Interviewer: The starting design is a nanobody against the bacterial RQC P-site tRNA stabilizing factor.

Target: MRLDKFLKVSRLIKRRTVANEACDAGRVLVNGKTAKASLNVKNGDILEIQFGNKTVKAEILDVKDTAKKDEAKELFRYL

Nanobody: QVQLVESGGGLVQAGASLRLSCAASGSIESFDLFVFGWYRQAPGKQRELVAAIFSVNDYTNYADSVKGRFTISRDRAKNMVYLQMNSLKPEDTAVYYCNFSGLPRGGGYDSWGQGTQVTVSS

Predicted complex (target, then binder):
Amino acid sequence: MRLDKFLKVSRLIKRRTVANEACDAGRVLVNGKTAKASLNVKNGDILEIQFGNKTVKAEILDVKDTAKKDEAKELFRYL
Amino acid sequence: QVQLVESGGGLVQAGASLRLSCAASGSIESFDLFVFGWYRQAPGKQRELVAAIFSVNDYTNYADSVKGRFTISRDRAKNMVYLQMNSLKPEDTAVYYCNFSGLPRGGGYDSWGQGTQVTVSS
Repeated sequence: MRLDKFLKVSRLIKRRTVANEACDAGRVLVNGKTAKASLNVKNGDILEIQFGNKTVKAEILDVKDTAKKDEAKELFRYL
Repeated sequence: QVQLVESGGGLVQAGASLRLSCAASGSIESFDLFVFGWYRQAPGKQRELVAAIFSVNDYTNYADSVKGRFTISRDRAKNMVYLQMNSLKPEDTAVYYCNFSGLPRGGGYDSWGQGTQVTVSS
């Protein structure tokens, strides 16, 4: 699954176009490396999203094509 | 734009409780991802994160030094963010700042309140 799609499906970033732009700006890391929006992510990958002076760090638990609102919070865990 | 105003600071004795409030105004829901945080800065020290509450699932995170004593919470209807501080210690003395961090299109956004002083006497 593409990184930008996962960010949207998990609701970590509401809109896929914003997730894509955040990746292009170098604000999203996967396993410690700046990641393109097209990167395929898998279970166990470590995400970092940089905004302001905070970083959100999360582990991917389940890559699904679609998720309901209540299911989205189960696709990752905050670290 | 998001504006933040803190209140509720004061002088209290060790072991007391205090609740800080942060009134948030502006276009909070226009951000795709955002985090409210409470930071503190003691004299001569760097500003440090105390507690954060994330827009996703209202997930909360705390500094180790305040876990079990402090609770961050949010009232969406009133656009208020609270920090309940229990079992206060002299080491908790600092200026406490409310912070908003958001991820708008094309970049990050960061806003700070003016701060409210908390003084804990022994």

How does it sit?

Designer: Its CDR1 lies against target Lys14, Arg15 and Phe51, CDR2 meets target Phe76 and Tyr78, and CDR3 reaches target Glu21, Phe51 and Lys54. Numbering is sequential along each chain, without an antibody scheme. Every structure and outcome here is computed, and none is measured.

Interviewer: What do the binder mutations Phe31Pro, Asp32Glu and Tyr59Asn do together?

Designer: Computed binding goes down sharply. Originally, binder Asp32 forms a salt bridge with target Arg15, and Tyr59 rests on target Tyr78. The mutant cannot be placed reliably, so the cause is unclear.

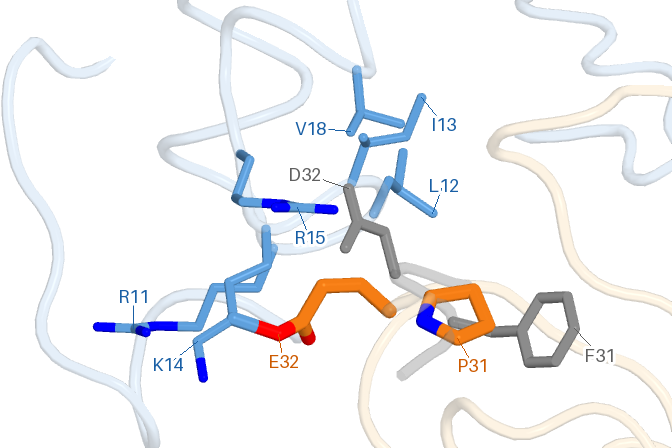
Asp32Glu and Phe31Pro near target Lys14 and Arg15, with old side chains gray, new ones orange and target residues blue. The close-ups each come from a single predicted structure, whose polar contacts are dashed; the description keeps to bonds found in a majority of the models.

Interviewer: And Arg105Trp, on the starting design?

Designer: It is predicted to be beneficial, and becomes the running best. This CDR3 arginine pairs with target Glu21 and hydrogen-bonds to Thr17, but sits near the target's positive Arg15. Tryptophan makes no stable contact, so the gain may reflect relief of charge repulsion.

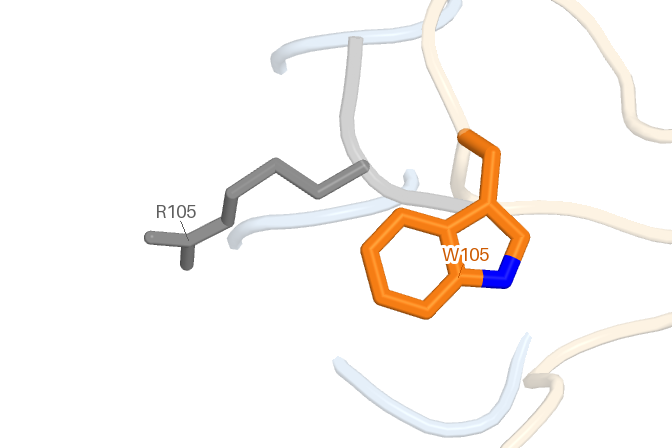
Arg105Trp, with the old binder laid onto the new pose and no target residue close enough to draw.

Interviewer: What about Pro104Phe next door?

Designer: That is expected to enhance affinity, and joins Trp105 in the running best. Proline rests against target Val18, which phenylalanine only grazes. The benefit may be indirect: binder Trp105 now settles on that valine, and binder Asp32 gains a backbone hydrogen bond with target Lys14.

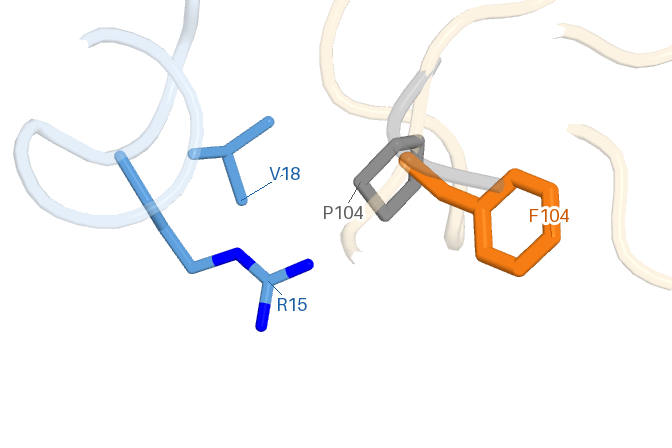
Pro104Phe beside target Arg15 and Val18.

Interviewer: How do Tyr59Trp, Gly107Tyr and Asp110His fare?

Designer: The design is predicted to bind far worse. In CDR3, Asp110 hydrogen-bonds to the backbone of target Asn53, which histidine merely brushes. Binder Trp59 keeps contact with target Tyr78, while Tyr107 hardly reaches target Arg27. The lost bond may matter, but its effect isn't isolated.

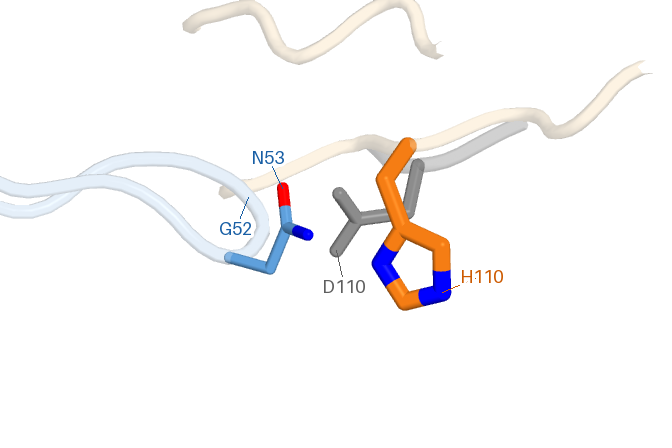
Asp110His beside target Gly52 and Asn53.

Interviewer: And Tyr59Ser, Gly108Arg and Tyr109Leu?

Designer: They are predicted to be strongly deleterious. Beforehand, binder Tyr59 meets target Tyr78, and CDR3 residues 108 and 109 skim target Gly52. Afterward there is no dependable pose from which to read an explanation.

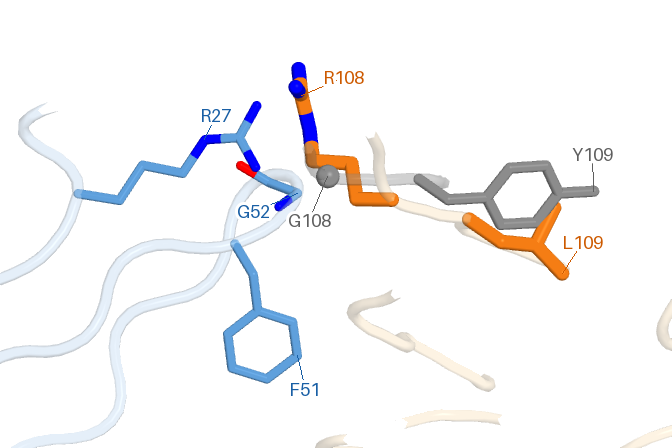
Gly108Arg and Tyr109Leu near target Arg27, Phe51 and Gly52.

Interviewer: What happens with Phe54Trp, Asn99Gly and Gly108Lys?

Designer: Computed binding falls steeply. In CDR2, tryptophan touches target Phe51 through a contact the phenylalanine lacks, but leaves target Tyr78. Binder Gly99 cannot keep asparagine's hydrogen bond to target Lys54, and the new lysine lies against the target's similarly charged Arg27. Any of these could contribute.

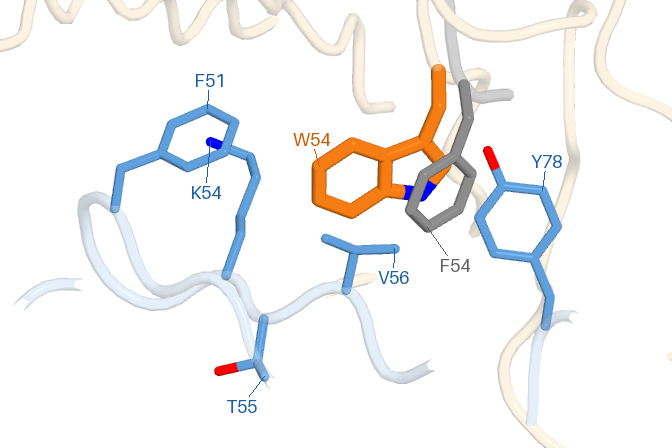
Phe54Trp among target Phe51, Lys54, Val56 and Tyr78.

Interviewer: How about Gly37Gln, Asn57Phe and Ser101Leu?

Designer: These are expected to reduce affinity. Binder position 37 stays marginal, and Phe57 gains packing against target residues including Arg11 and Lys73. However, leucine at 101 loses serine's hydrogen bonds to target Asn53 and Lys54. Extra packing may not repay the loss of those polar partners.

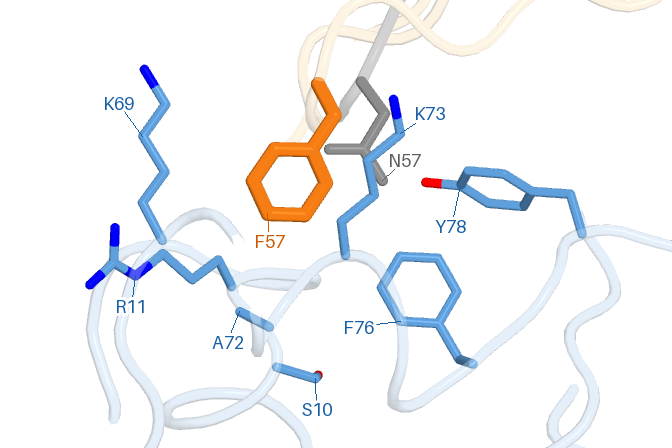
Asn57Phe near target Arg11, Lys69, Ala72 and Lys73.

Interviewer: And Phe34His alone?

Designer: It is predicted to be neutral, and isn't carried forward. Either ring at this CDR1 position only grazes target Phe51, so presumably little is at stake.

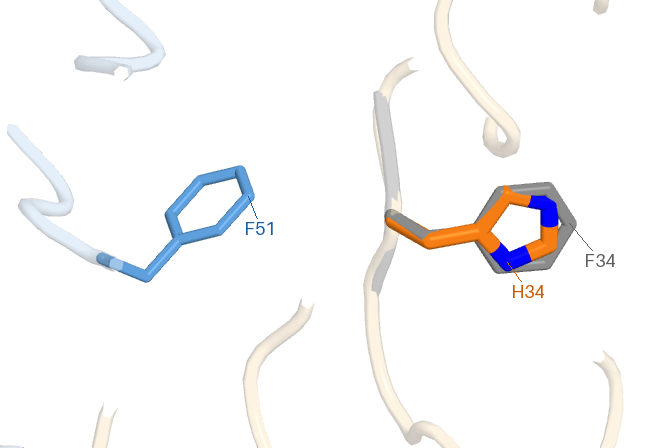
Phe34His beside target Phe51.

Interviewer: What does Gly108Leu do?

Designer: It is predicted to diminish binding greatly. Glycine skims target Arg27 and Gly52, whereas leucine presses on target Phe51. Meanwhile binder Ser101 loses its packing against target Lys54, and Asp110 against target Gly52. The bulk seems to disturb nearby CDR3 contacts.

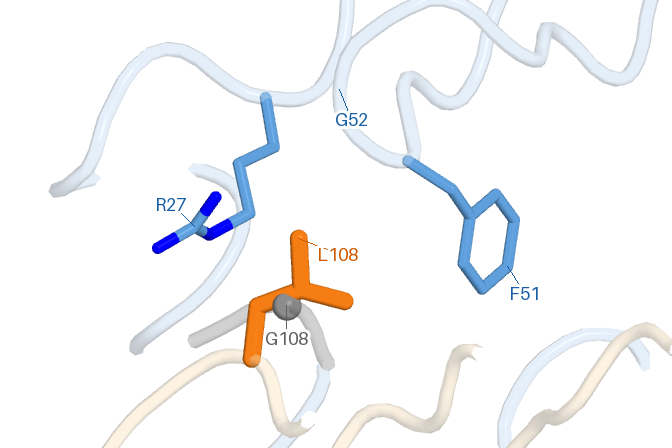
Gly108Leu near target Arg27, Phe51 and Gly52.

Interviewer: And Leu33Phe, Leu103Ile and Tyr109Asp?

Designer: Computed binding drops far below the running best. The two binder leucines normally cover a hydrophobic target patch of Ile13, Val18, Ile49, Phe51 and Val56. Reshaping them may spoil the fit, but the mutant's placement is too uncertain to tell, and the new aspartate could also matter.

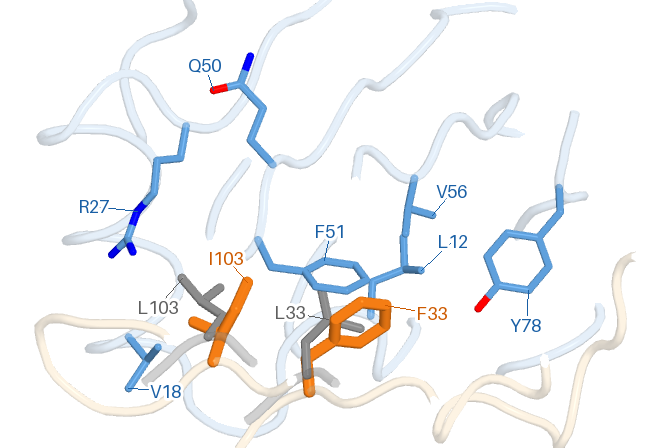
Leu103Ile and Leu33Phe near target Val18, Phe51 and Val56.

Interviewer: What about Tyr59Trp by itself?

Designer: Predicted binding is essentially unchanged, so tyrosine stays. Both aromatic rings lie against target Tyr78. This suggests the earlier design containing Trp59 suffers from Gly107Tyr, Asp110His or the combination.

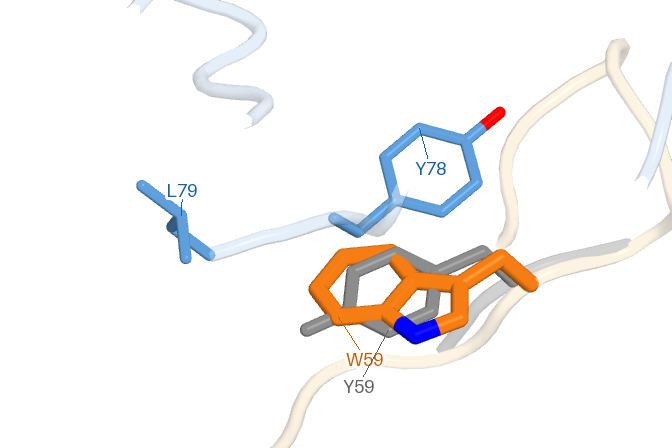
Tyr59Trp beside target Tyr78 and Leu79.

Interviewer: And Gly107Asn?

Designer: It is expected to reduce affinity substantially. Like glycine, asparagine scarcely contacts the target, but binder Trp105 leaves target Val18, and framework Tyr39 loses its hydrogen bond to target Asn53. Glycine may allow a CDR3 shape that other residues resist.

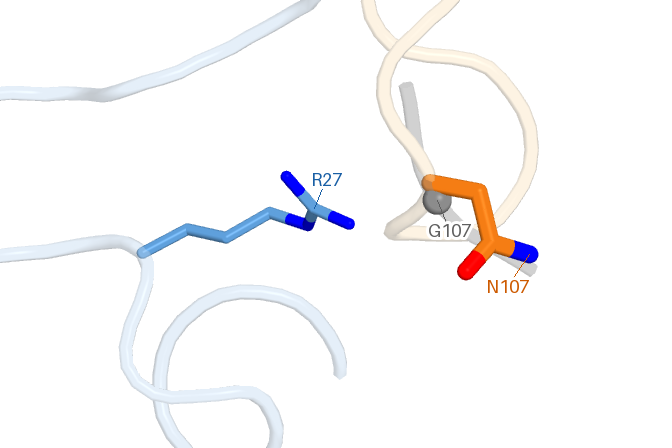
Gly107Asn beside target Arg27.

Interviewer: How does Tyr59Val compare?

Designer: That design is predicted to bind worse. Valine still touches target Tyr78, but binder Phe54 no longer does. Since tryptophan is tolerated at 59, a broad ring there may help seat CDR2 in a way a short, branched side chain cannot.

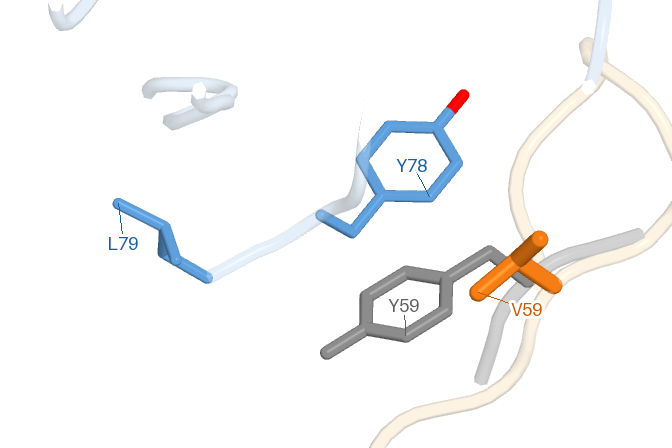
Tyr59Val beside target Tyr78 and Leu79.

Interviewer: What about Leu33Ile?

Designer: It is predicted to be highly deleterious. Leucine reaches from CDR1 to target Ile49, Phe51 and Val56, while isoleucine keeps only Phe51. The two are equally large, but isoleucine branches closer to the backbone, so shape appears to matter as well as hydrophobicity.

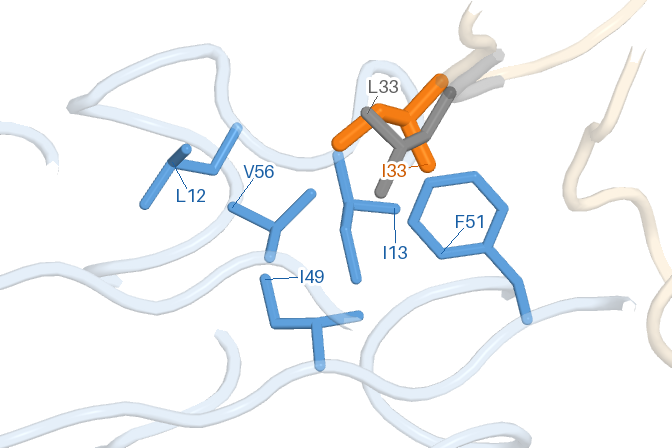
Leu33Ile among target Ile49, Phe51 and Val56.

Interviewer: And Gly107Glu?

Designer: Computed binding goes down a long way. Glutamate turns a glancing contact with target Arg27 into a salt bridge, yet binder Phe54 loses target Tyr78. Designs with tyrosine, asparagine or glutamate here all fare badly, suggesting that glycine's backbone freedom is worth more than a charge pair.

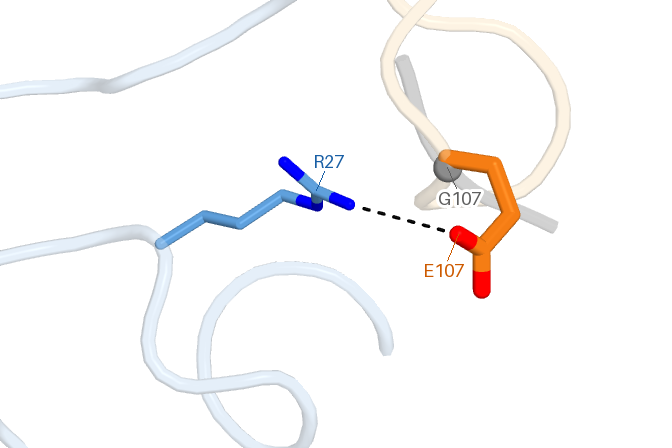
Gly107Glu beside target Arg27.

Interviewer: What do Phe31Tyr, Phe34His and Gly108Ser do?

Designer: Together they are predicted to boost binding, and all enter the running best. Binder positions 31 and 34 remain peripheral. Serine at 108 adds packing against target Phe51 and a hydrogen bond to the backbone of target Gly52. A small polar group plausibly fits where leucine, lysine and arginine may be too large, though no design isolates its contribution. Binder Gly106 also gains a backbone hydrogen bond to target Glu21, but poorer designs have that too.

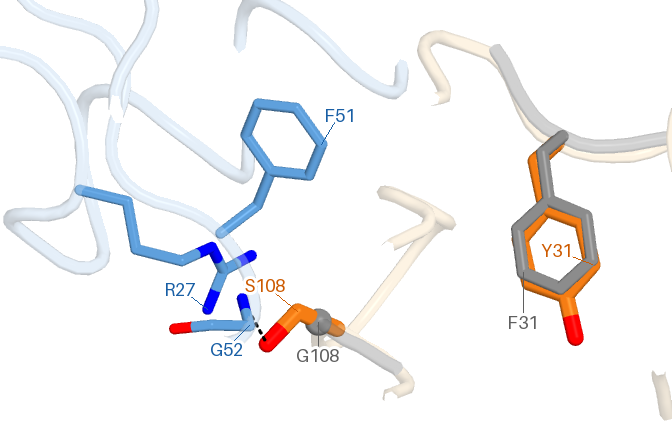
Gly108Ser and Phe31Tyr, shown with target Arg27, Phe51 and Gly52.

Interviewer: And Gly102Met on that design?

Designer: It is predicted to bind much worse. This CDR3 glycine lightly touches target Phe51, while methionine finds no lasting partner. The nanobody shifts, and its Glu29 and Asp32 lose their backbone hydrogen bonds to target Lys14. There is probably no room for so long a side chain.

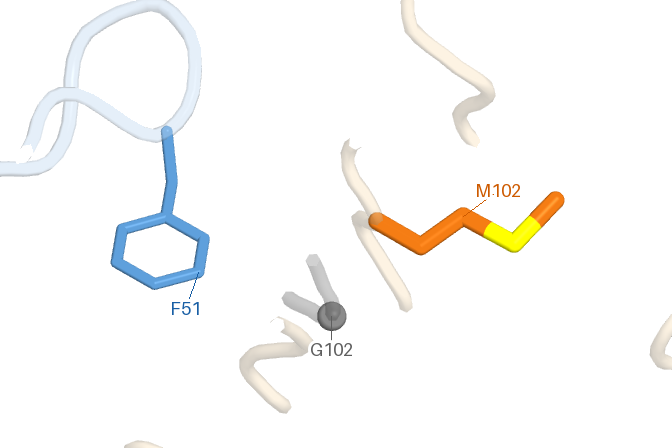
Gly102Met beside target Phe51.

Interviewer: Which design is best overall?

Designer: The one carrying Phe31Tyr, Phe34His, Pro104Phe, Arg105Trp and Gly108Ser. It is predicted to bind far better than the start, with a confidently modelled interface.

Its sequence: QVQLVESGGGLVQAGASLRLSCAASGSIESYDLHVFGWYRQAPGKQRELVAAIFSVNDYTNYADSVKGRFTISRDRAKNMVYLQMNSLKPEDTAVYYCNFSGLFWGGSYDSWGQGTQVTVSS

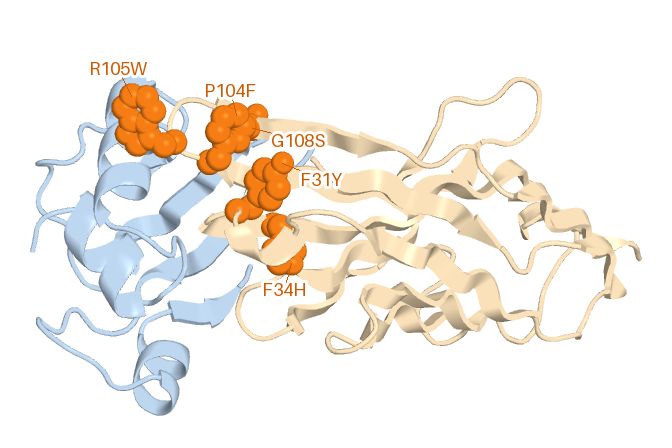
The final complex, with the target pale blue, the binder pale orange and side chains that differ from the start as orange spheres.

Interviewer: So what does this target want from a binder?

Designer: The predictions favor a closely fitted hydrophobic center, with binder Leu33, Val35 and Leu103 around target Phe51, and aromatic rings at binder 54 and 59 against target Tyr78. Polar contacts surround it: binder Asp32 holds target Lys14 and Arg15, while binder Tyr39, Asn99, Ser101 and Asp110 hydrogen-bond to target Asn53 or Lys54.

In CDR3, they favor phenylalanine at 104, uncharged tryptophan at 105, glycine at 102 and 107, and probably a small polar residue at 108. They disfavor positive charge near target Arg15, branching close to the backbone at binder 33 or 59, and bulk at 108 or the loop's glycines, even when it brings a new contact.